The target was a YlxR family protein from Mesomycoplasma: MKNNKSYSRKCIFTGEILEIDKLLRFTKNKSNIVIFDKDKNLQGRGSYLKNDFEIVTKALDKKSFNRSFKMNISKENYEELRKEVILFYGKN

The starting nanobody, numbered sequentially along its chain: DVQLQESGGGLVQAGGSLRLSCAASGSTLRFSLRGWWRQAPGKEREFVARITSGGTAYLADSVKGRFTISIDSAENTLALQMNRLKPEDTAVYYCFAVNSSLYWGQGTQVTVSS

The predicted pose of the binder on its target:
Amino acid sequence: MKNNKSYSRKCIFTGEILEIDKLLRFTKNKSNIVIFDKDKNLQGRGSYLKNDFEIVTKALDKKSFNRSFKMNISKENYEELRKEVILFYGKN
Amino acid sequence: DVQLQESGGGLVQAGGSLRLSCAASGSTLRFSLRGWWRQAPGKEREFVARITSGGTAYLADSVKGRFTISIDSAENTLALQMNRLKPEDTAVYYCFAVNSSLYWGQGTQVTVSS
């Protein structure tokens, strides 16, 4: 249903509650790898960051998903996410 | 492939100014986004500034009002004008550029003495 489009979530880094269109979504796949869900269409529990270049990149550098996904996420996973986020902002 | 090279770093007293430049060489010089990151010893990397191909600039709060990012259209080089420098601006400064790929420079040292 289309009602999912008008909901709010908390940014895990700033604590702000924002409408979904002001957030970036990240999810964990079956291999425990965190994925940047650019189109907000992947299955699974989401973690959200304010759609702000400095906030997102700082949150990744501070390993913020370790707490929200309750696991020790690899350095390589964070570096790939950082690259993908920077590319995302370059395309938009 | 594209290579980025920073220049203009050095030692400067607090309150002084420096201008960093970033030159690109390679197969294409079209970028949708270019900018600067910095990293001080023992600290996490920190975003400094970025500019779009359309000329819209974004600066980190810590440098807003003191730094200016620009593109020299004649030379197609990225610049960072750094004014009223403080010791906390001491870092290695890296340029980056984005098209279908992400490119990084090798870094240039800026040291601000009190």
């Amino acid at each position: 249903m289309k009602n999912n489009k008008s909901y709010s979530r908390k940014c895990i880094f700033t604590g702000e509650i924002l409408e979904i269109d002001k957030l970036l979504r990240f999810t964990k796949n079956k291999s425990n790898i965190v994925i940047f869900d650019k189109d907000k269409n992947l299955q699974g529990r989401g973690s959200y960051l304010k759609n702000d270049f400095e906030i997102v990149t700082k949150a990744l550098d501070k390993k913020s998903f370790n707490r929200s996904f309750k696991m020790n996420i690899s350095k390589e996973n964070y570096e790939e996410l950082r690259k993908e986020v920077i590319l995302f902002y370059g395309k938009n | 492939d594209v290579q980025l090279q920073e220049s203009g770093g050095g030692l400067v007293q607090a309150g002084g100014s420096l201008r960093l430049s970033c030159a690109a060489s390679g197969s294409t010089l079209r970028f949708s986004l270019r900018g600067w990151w910095r990293q001080a010893p023992g600290k996490e990397r920190e975003f400094v500034a970025r500019i779009t191909s359309g000329g819209t600039a974004y600066l980190a709060d810590s440098v807003k009002g003191r730094f200016t990012i620009s593109i020299d259209s004649a030379e197609n080089t990225l610049a960072l004008q750094m004014n009223r420098l403080k010791p906390e601006d001491t870092a290695v400064y890296y340029c980056f550029a984005v098209n279908s790929s992400l490119y990084w420079g090798q870094g240039t040292q800026v040291t601000v003495s009190s």

All structures and effects on binding described here were computational predictions, not measurements.

The first design carried L33P, N99Y and L102A, and was predicted to perform far worse against the target than the starting nanobody. Originally, L33 in CDR1 lay against target Y89 and G90, while in CDR3, N99 grazed target L87 and L102 covered target K83, I86 and L87. The variant could not be placed reliably. Proline may have distorted the backbone, or alanine left a hydrophobic patch uncovered.

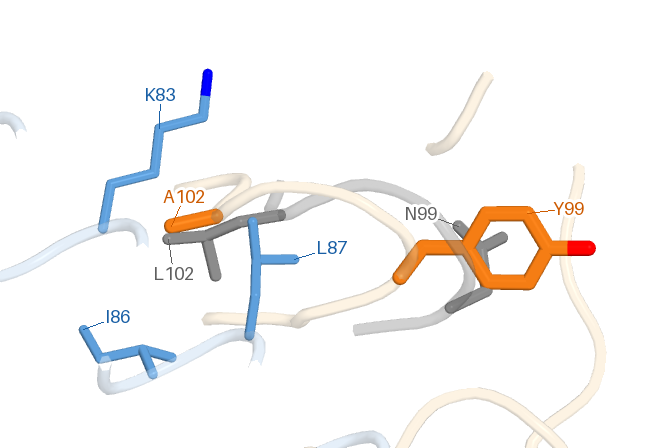
L102A and N99Y laid onto the earlier pose near target K83, I86 and L87, with old side chains gray, new ones orange and target residues blue. Each close-up shows one of several predicted models, with close polar atoms joined by dashes; the text follows the consensus of the predictions, so the two can differ.

For L33F, R50Y and F96S, the predicted verdict was a severely impaired binder. R50 in CDR2 had rested on target F53, and F96 in CDR3 on target I86, but no dependable pose remained. Serine would offer I86 little nonpolar surface, though its share of the loss was unknown.

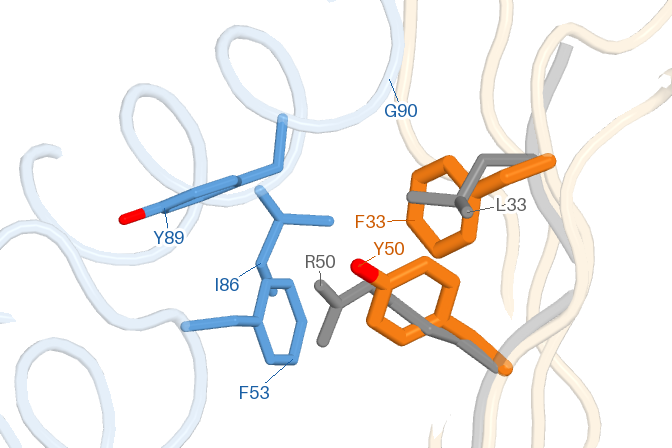
R50Y and L33F laid onto the earlier pose, with target F53, I86, Y89 and G90.

With S32N and L102Y in place, the nanobody was expected to bind far worse. S32 in CDR1 had hydrogen-bonded to the backbone of target G90, and L102 had fitted against the same helix. Either larger replacement might have been hard to accommodate, but the new contacts were uncertain.

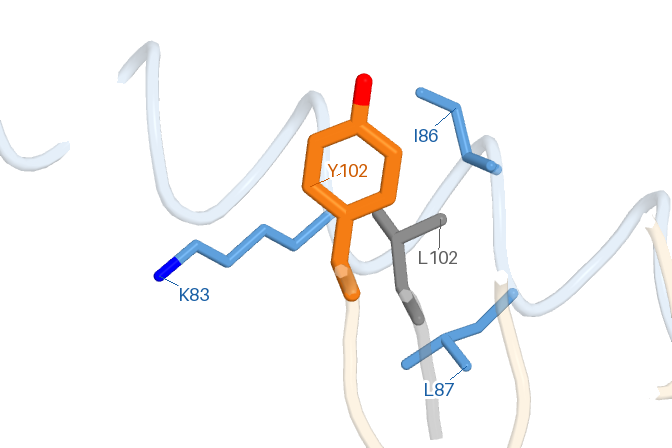
L102Y beside target K83, I86 and L87.

The combination S32T, L33F and A57T was flagged for a large predicted affinity loss. Binder S32 and L33 had both met target G90, whereas A57 in CDR2 had no consistent partner. No convincing complex emerged, perhaps because of added bulk at the end of the target helix.

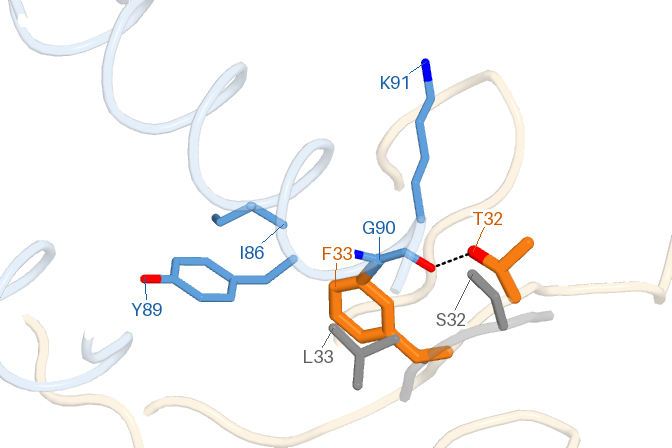
L33F and S32T beside target I86, Y89, G90 and K91.

The design with F96Y, N99I and L102F performed far worse in the predictions than the current lead, still the starting nanobody. All three original side chains had touched target I86 or L87, N99 only lightly. Their replacements gave no trustworthy pose, suggesting that a hydrophobic patch need not welcome larger side chains.

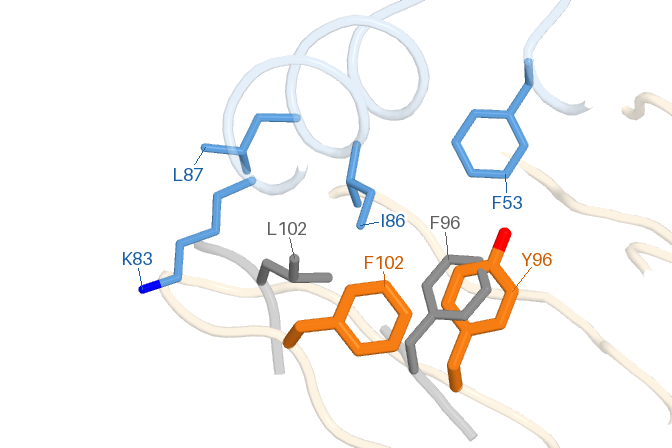
L102F and F96Y with target F53, K83, I86 and L87.

For S100P alone, the computed verdict was a greatly impaired binder. This CDR3 serine had only brushed target L87, so lost contact hardly explained why the variant had no clear placement. Proline restricts the backbone and removes its amide hydrogen, which may have altered the loop.

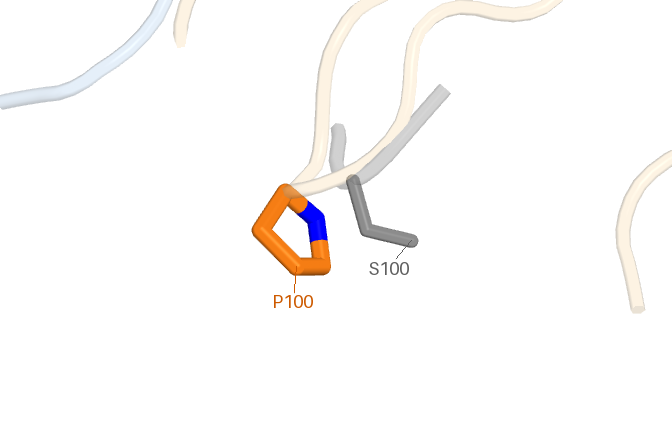
S100P in the binder, with no target residue close enough to draw.

With R50H, the nanobody was predicted to bind much more weakly. Arginine had leaned on target F53, and with histidine the pose became uncertain. Arginine's long chain and flat charged tip suit an aromatic partner, which the shorter, polar histidine may have covered poorly.

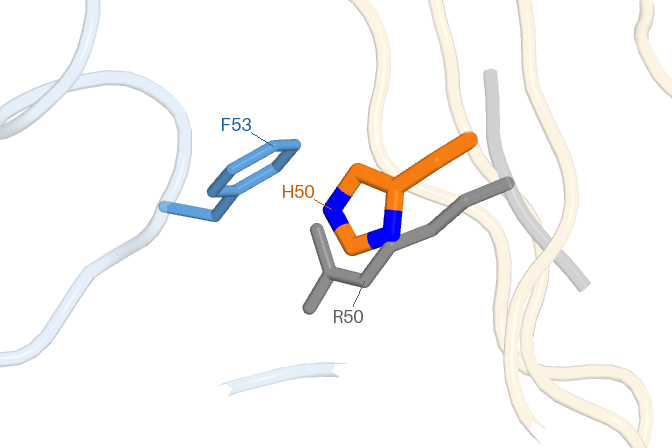
R50H beside target F53.

N99D drew a flag for a predicted loss of affinity. Asparagine's faint contact with target L87 gave way to no lasting contact at all. A negative charge beside a nonpolar patch could have been costly, but the contacts explained little.

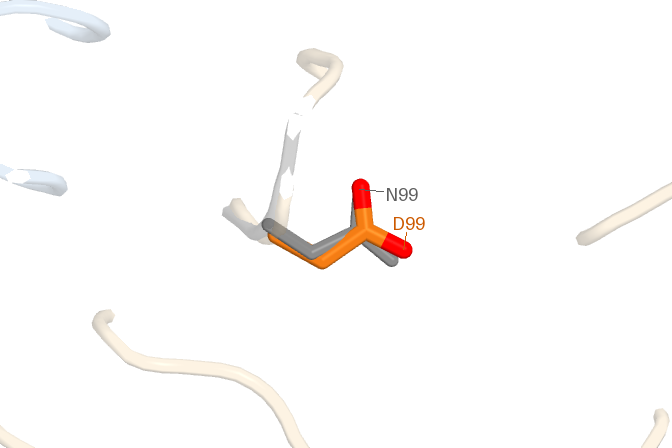
N99D in the binder, with no target residue within drawing range.

Against the target, the R50F and L102I design was computed to perform far worse than the current lead. The original residues had met target F53 and the K83, I86 and L87 patch, respectively, and the variant found no reliable pose. Isoleucine branches closer to the backbone than leucine and may have fitted differently, although neither mutation was tested alone.

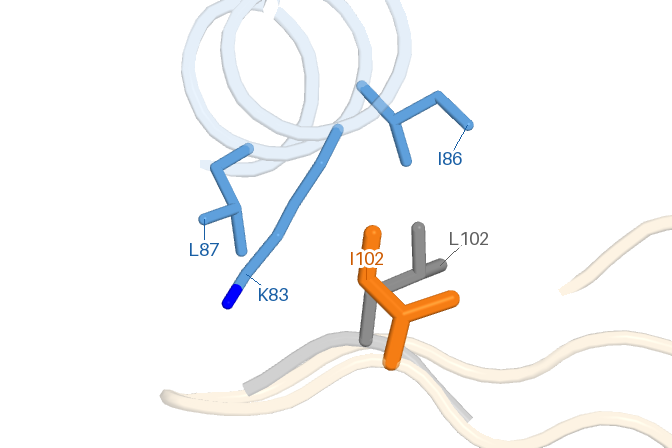
L102I beside target K83, I86 and L87.

For F96W with L102I, the modelled verdict was a badly impaired binder. F96 and L102 had shared target I86, and their replacements could not be positioned with confidence. Changing both ring size and branching around one target residue may have spoiled a close fit.

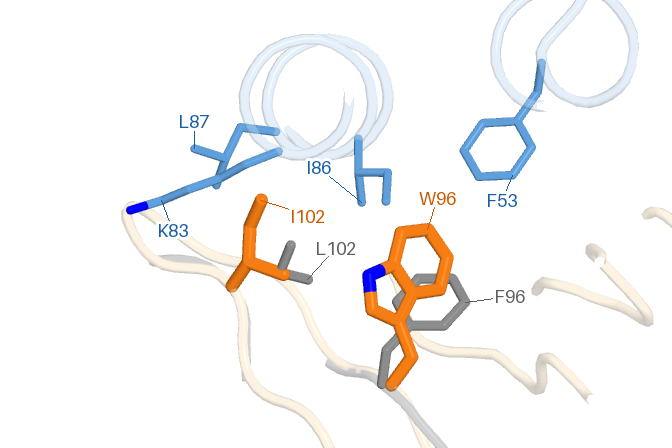
L102I and F96W laid onto the earlier pose, with target F53, K83, I86 and L87.

With V98F in CDR3, the nanobody was expected to bind worse. Valine had nestled against target L87 and G90, whereas the phenylalanine variant had no well-defined pose. Glycine lets a partner approach closely, so there was possibly too little room for a ring.

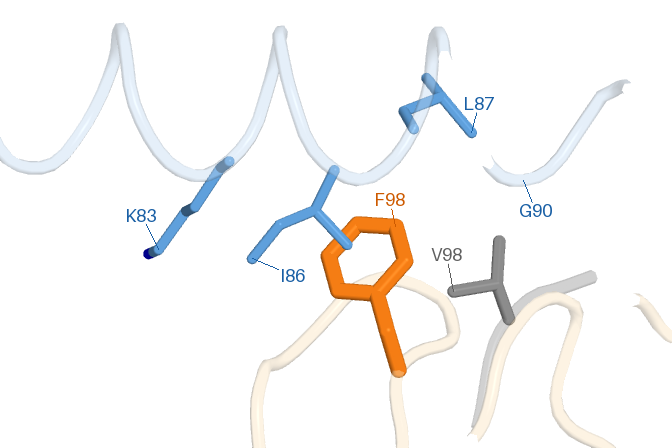
V98F with target K83, I86, L87 and G90.

The pair L33D and V98L was flagged for a steep drop in predicted affinity. L33 and V98 had together covered target L87, Y89 and G90, and the new arrangement was unresolved. Burying aspartate's charge would probably be costly, and the longer leucine might have added crowding.

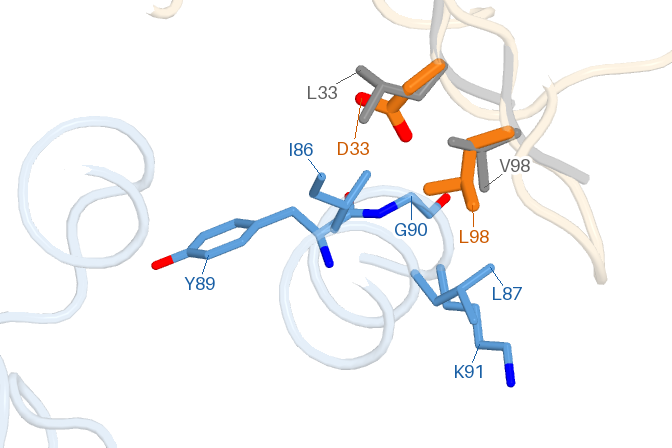
V98L and L33D laid onto the earlier pose near target I86, L87, Y89 and G90.

The R30S design was predicted to perform better than the current lead. Neither arginine nor serine at this CDR1 position touched the target consistently, so direct contacts did not explain the gain. R30S was carried forward.

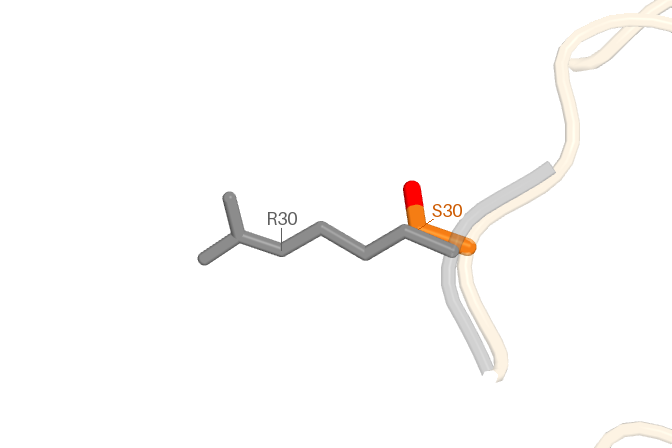
R30S in the binder, with no target residue near enough to show.

For L33V and R50F, added on top of R30S, the predicted verdict was an improved binder. The pose shifted: V33 met target I86 instead of Y89 and G90, which F50 now covered along with target F53. Binder T52 gained contact with target G90, binder Y58 reached target F53, and binder D61 formed a backbone hydrogen bond with target E54. In exchange, binder S32 lost its hydrogen bond to target G90, binder R45 its packing against target R82, and binder L102 its contact with target I86.

Phenylalanine plausibly suited the two target aromatics. Yet R50F had fared badly alongside L102I, so its value may have depended on the surrounding sequence, and neither mutation earned sole credit. Both were kept.

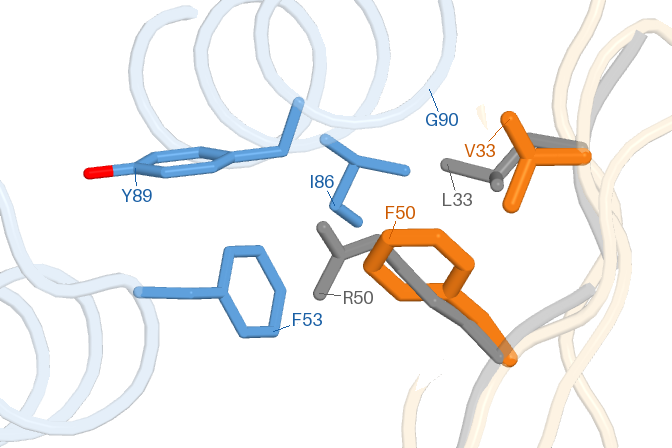
L33V and R50F with target F53, I86, Y89 and G90, the earlier binder laid onto the variant's pose.

With V33H and L102D in place, the nanobody was modelled as binding far worse than the current lead. V33 had touched target I86, and L102 now lay along target R82 and K83. Although aspartate might seem a match for those basic residues, no credible pose resulted. Nonpolar packing at one or both positions probably mattered more than charge pairing.

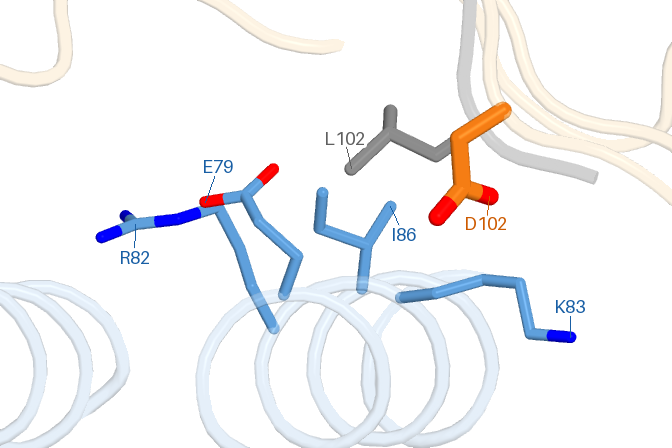
L102D laid onto the earlier pose, with target E79, R82, K83 and I86.

Y58V with F96Y was flagged for a large computed affinity loss. Y58 in CDR2 had contacted target F53, and F96 target I86, but the variant's placement was uncertain. Valine may have been too short, or tyrosine's hydroxyl unwelcome beside I86.

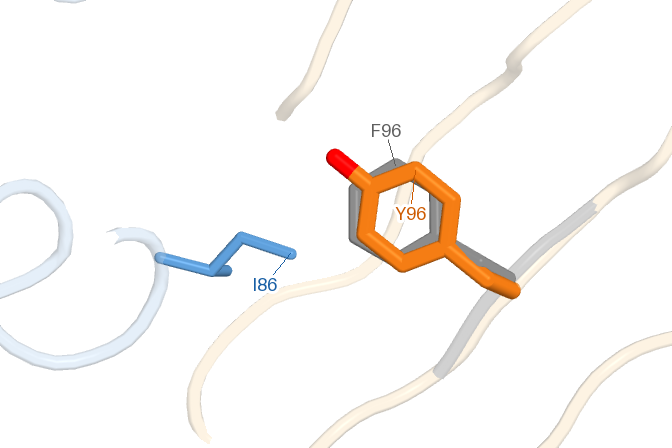
F96Y beside target I86.

The design with Y58L, S100R and S101T was predicted to perform better against the target than the current lead. L58 preserved the contact with target F53, showing that a ring was not required there. In CDR3, R100 retained a backbone hydrogen bond with target K83, which T101 skimmed just as serine had. Binder V98 gained contact with target K83, perhaps through a small loop adjustment that could not be assigned to one mutation. All three were kept.

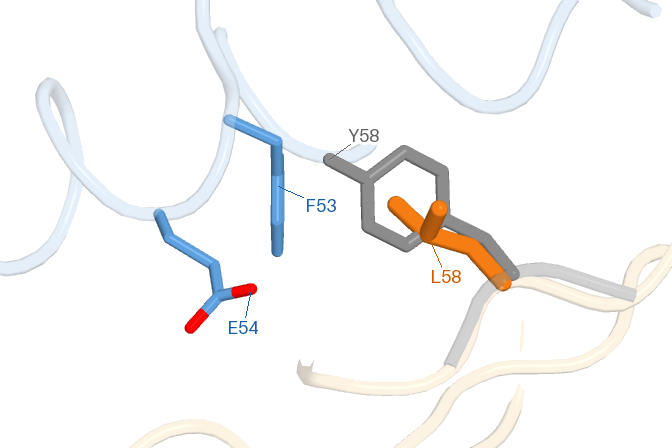
Y58L beside target F53 and E54.

The best design overall combined R30S, L33V, R50F, Y58L, S100R and S101T, and was predicted to bind far better than the start, with a confidently modelled interface: DVQLQESGGGLVQAGGSLRLSCAASGSTLSFSVRGWWRQAPGKEREFVAFITSGGTALLADSVKGRFTISIDSAENTLALQMNRLKPEDTAVYYCFAVNRTLYWGQGTQVTVSS

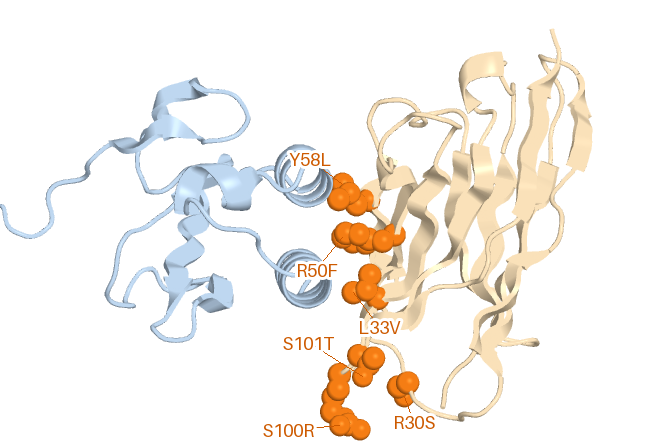
The whole final complex, with the target pale blue, the binder pale orange and side chains that differ from the start as orange spheres.

The predictions favored a binder that covered the target's helical surface around F53 and I86 with closely fitting hydrophobic side chains. Aromatic F47 and F50 and aliphatic L58 gathered around target F53, while compact V33 and V98 and aromatic F96 met target I86. Framework W37 spanned both. Around this core, binder L102 lay along target R82 and K83, binder R45 formed salt bridges with target D61 and E79, and binder W104 and R100 hydrogen-bonded to target E79 and K83, respectively. The framework residues were never varied, so their importance was inferred from contacts alone.

The predictions also favored keeping binder F96 and L102, since every design that replaced either fared far worse, though always alongside other mutations. The same caveat applied to proline, aspartate and aromatic rings at binder position 33. The clearest things to avoid, each tested alone in the starting nanobody, were histidine at 50 and proline at 100, followed by phenylalanine at 98 and aspartate at 99.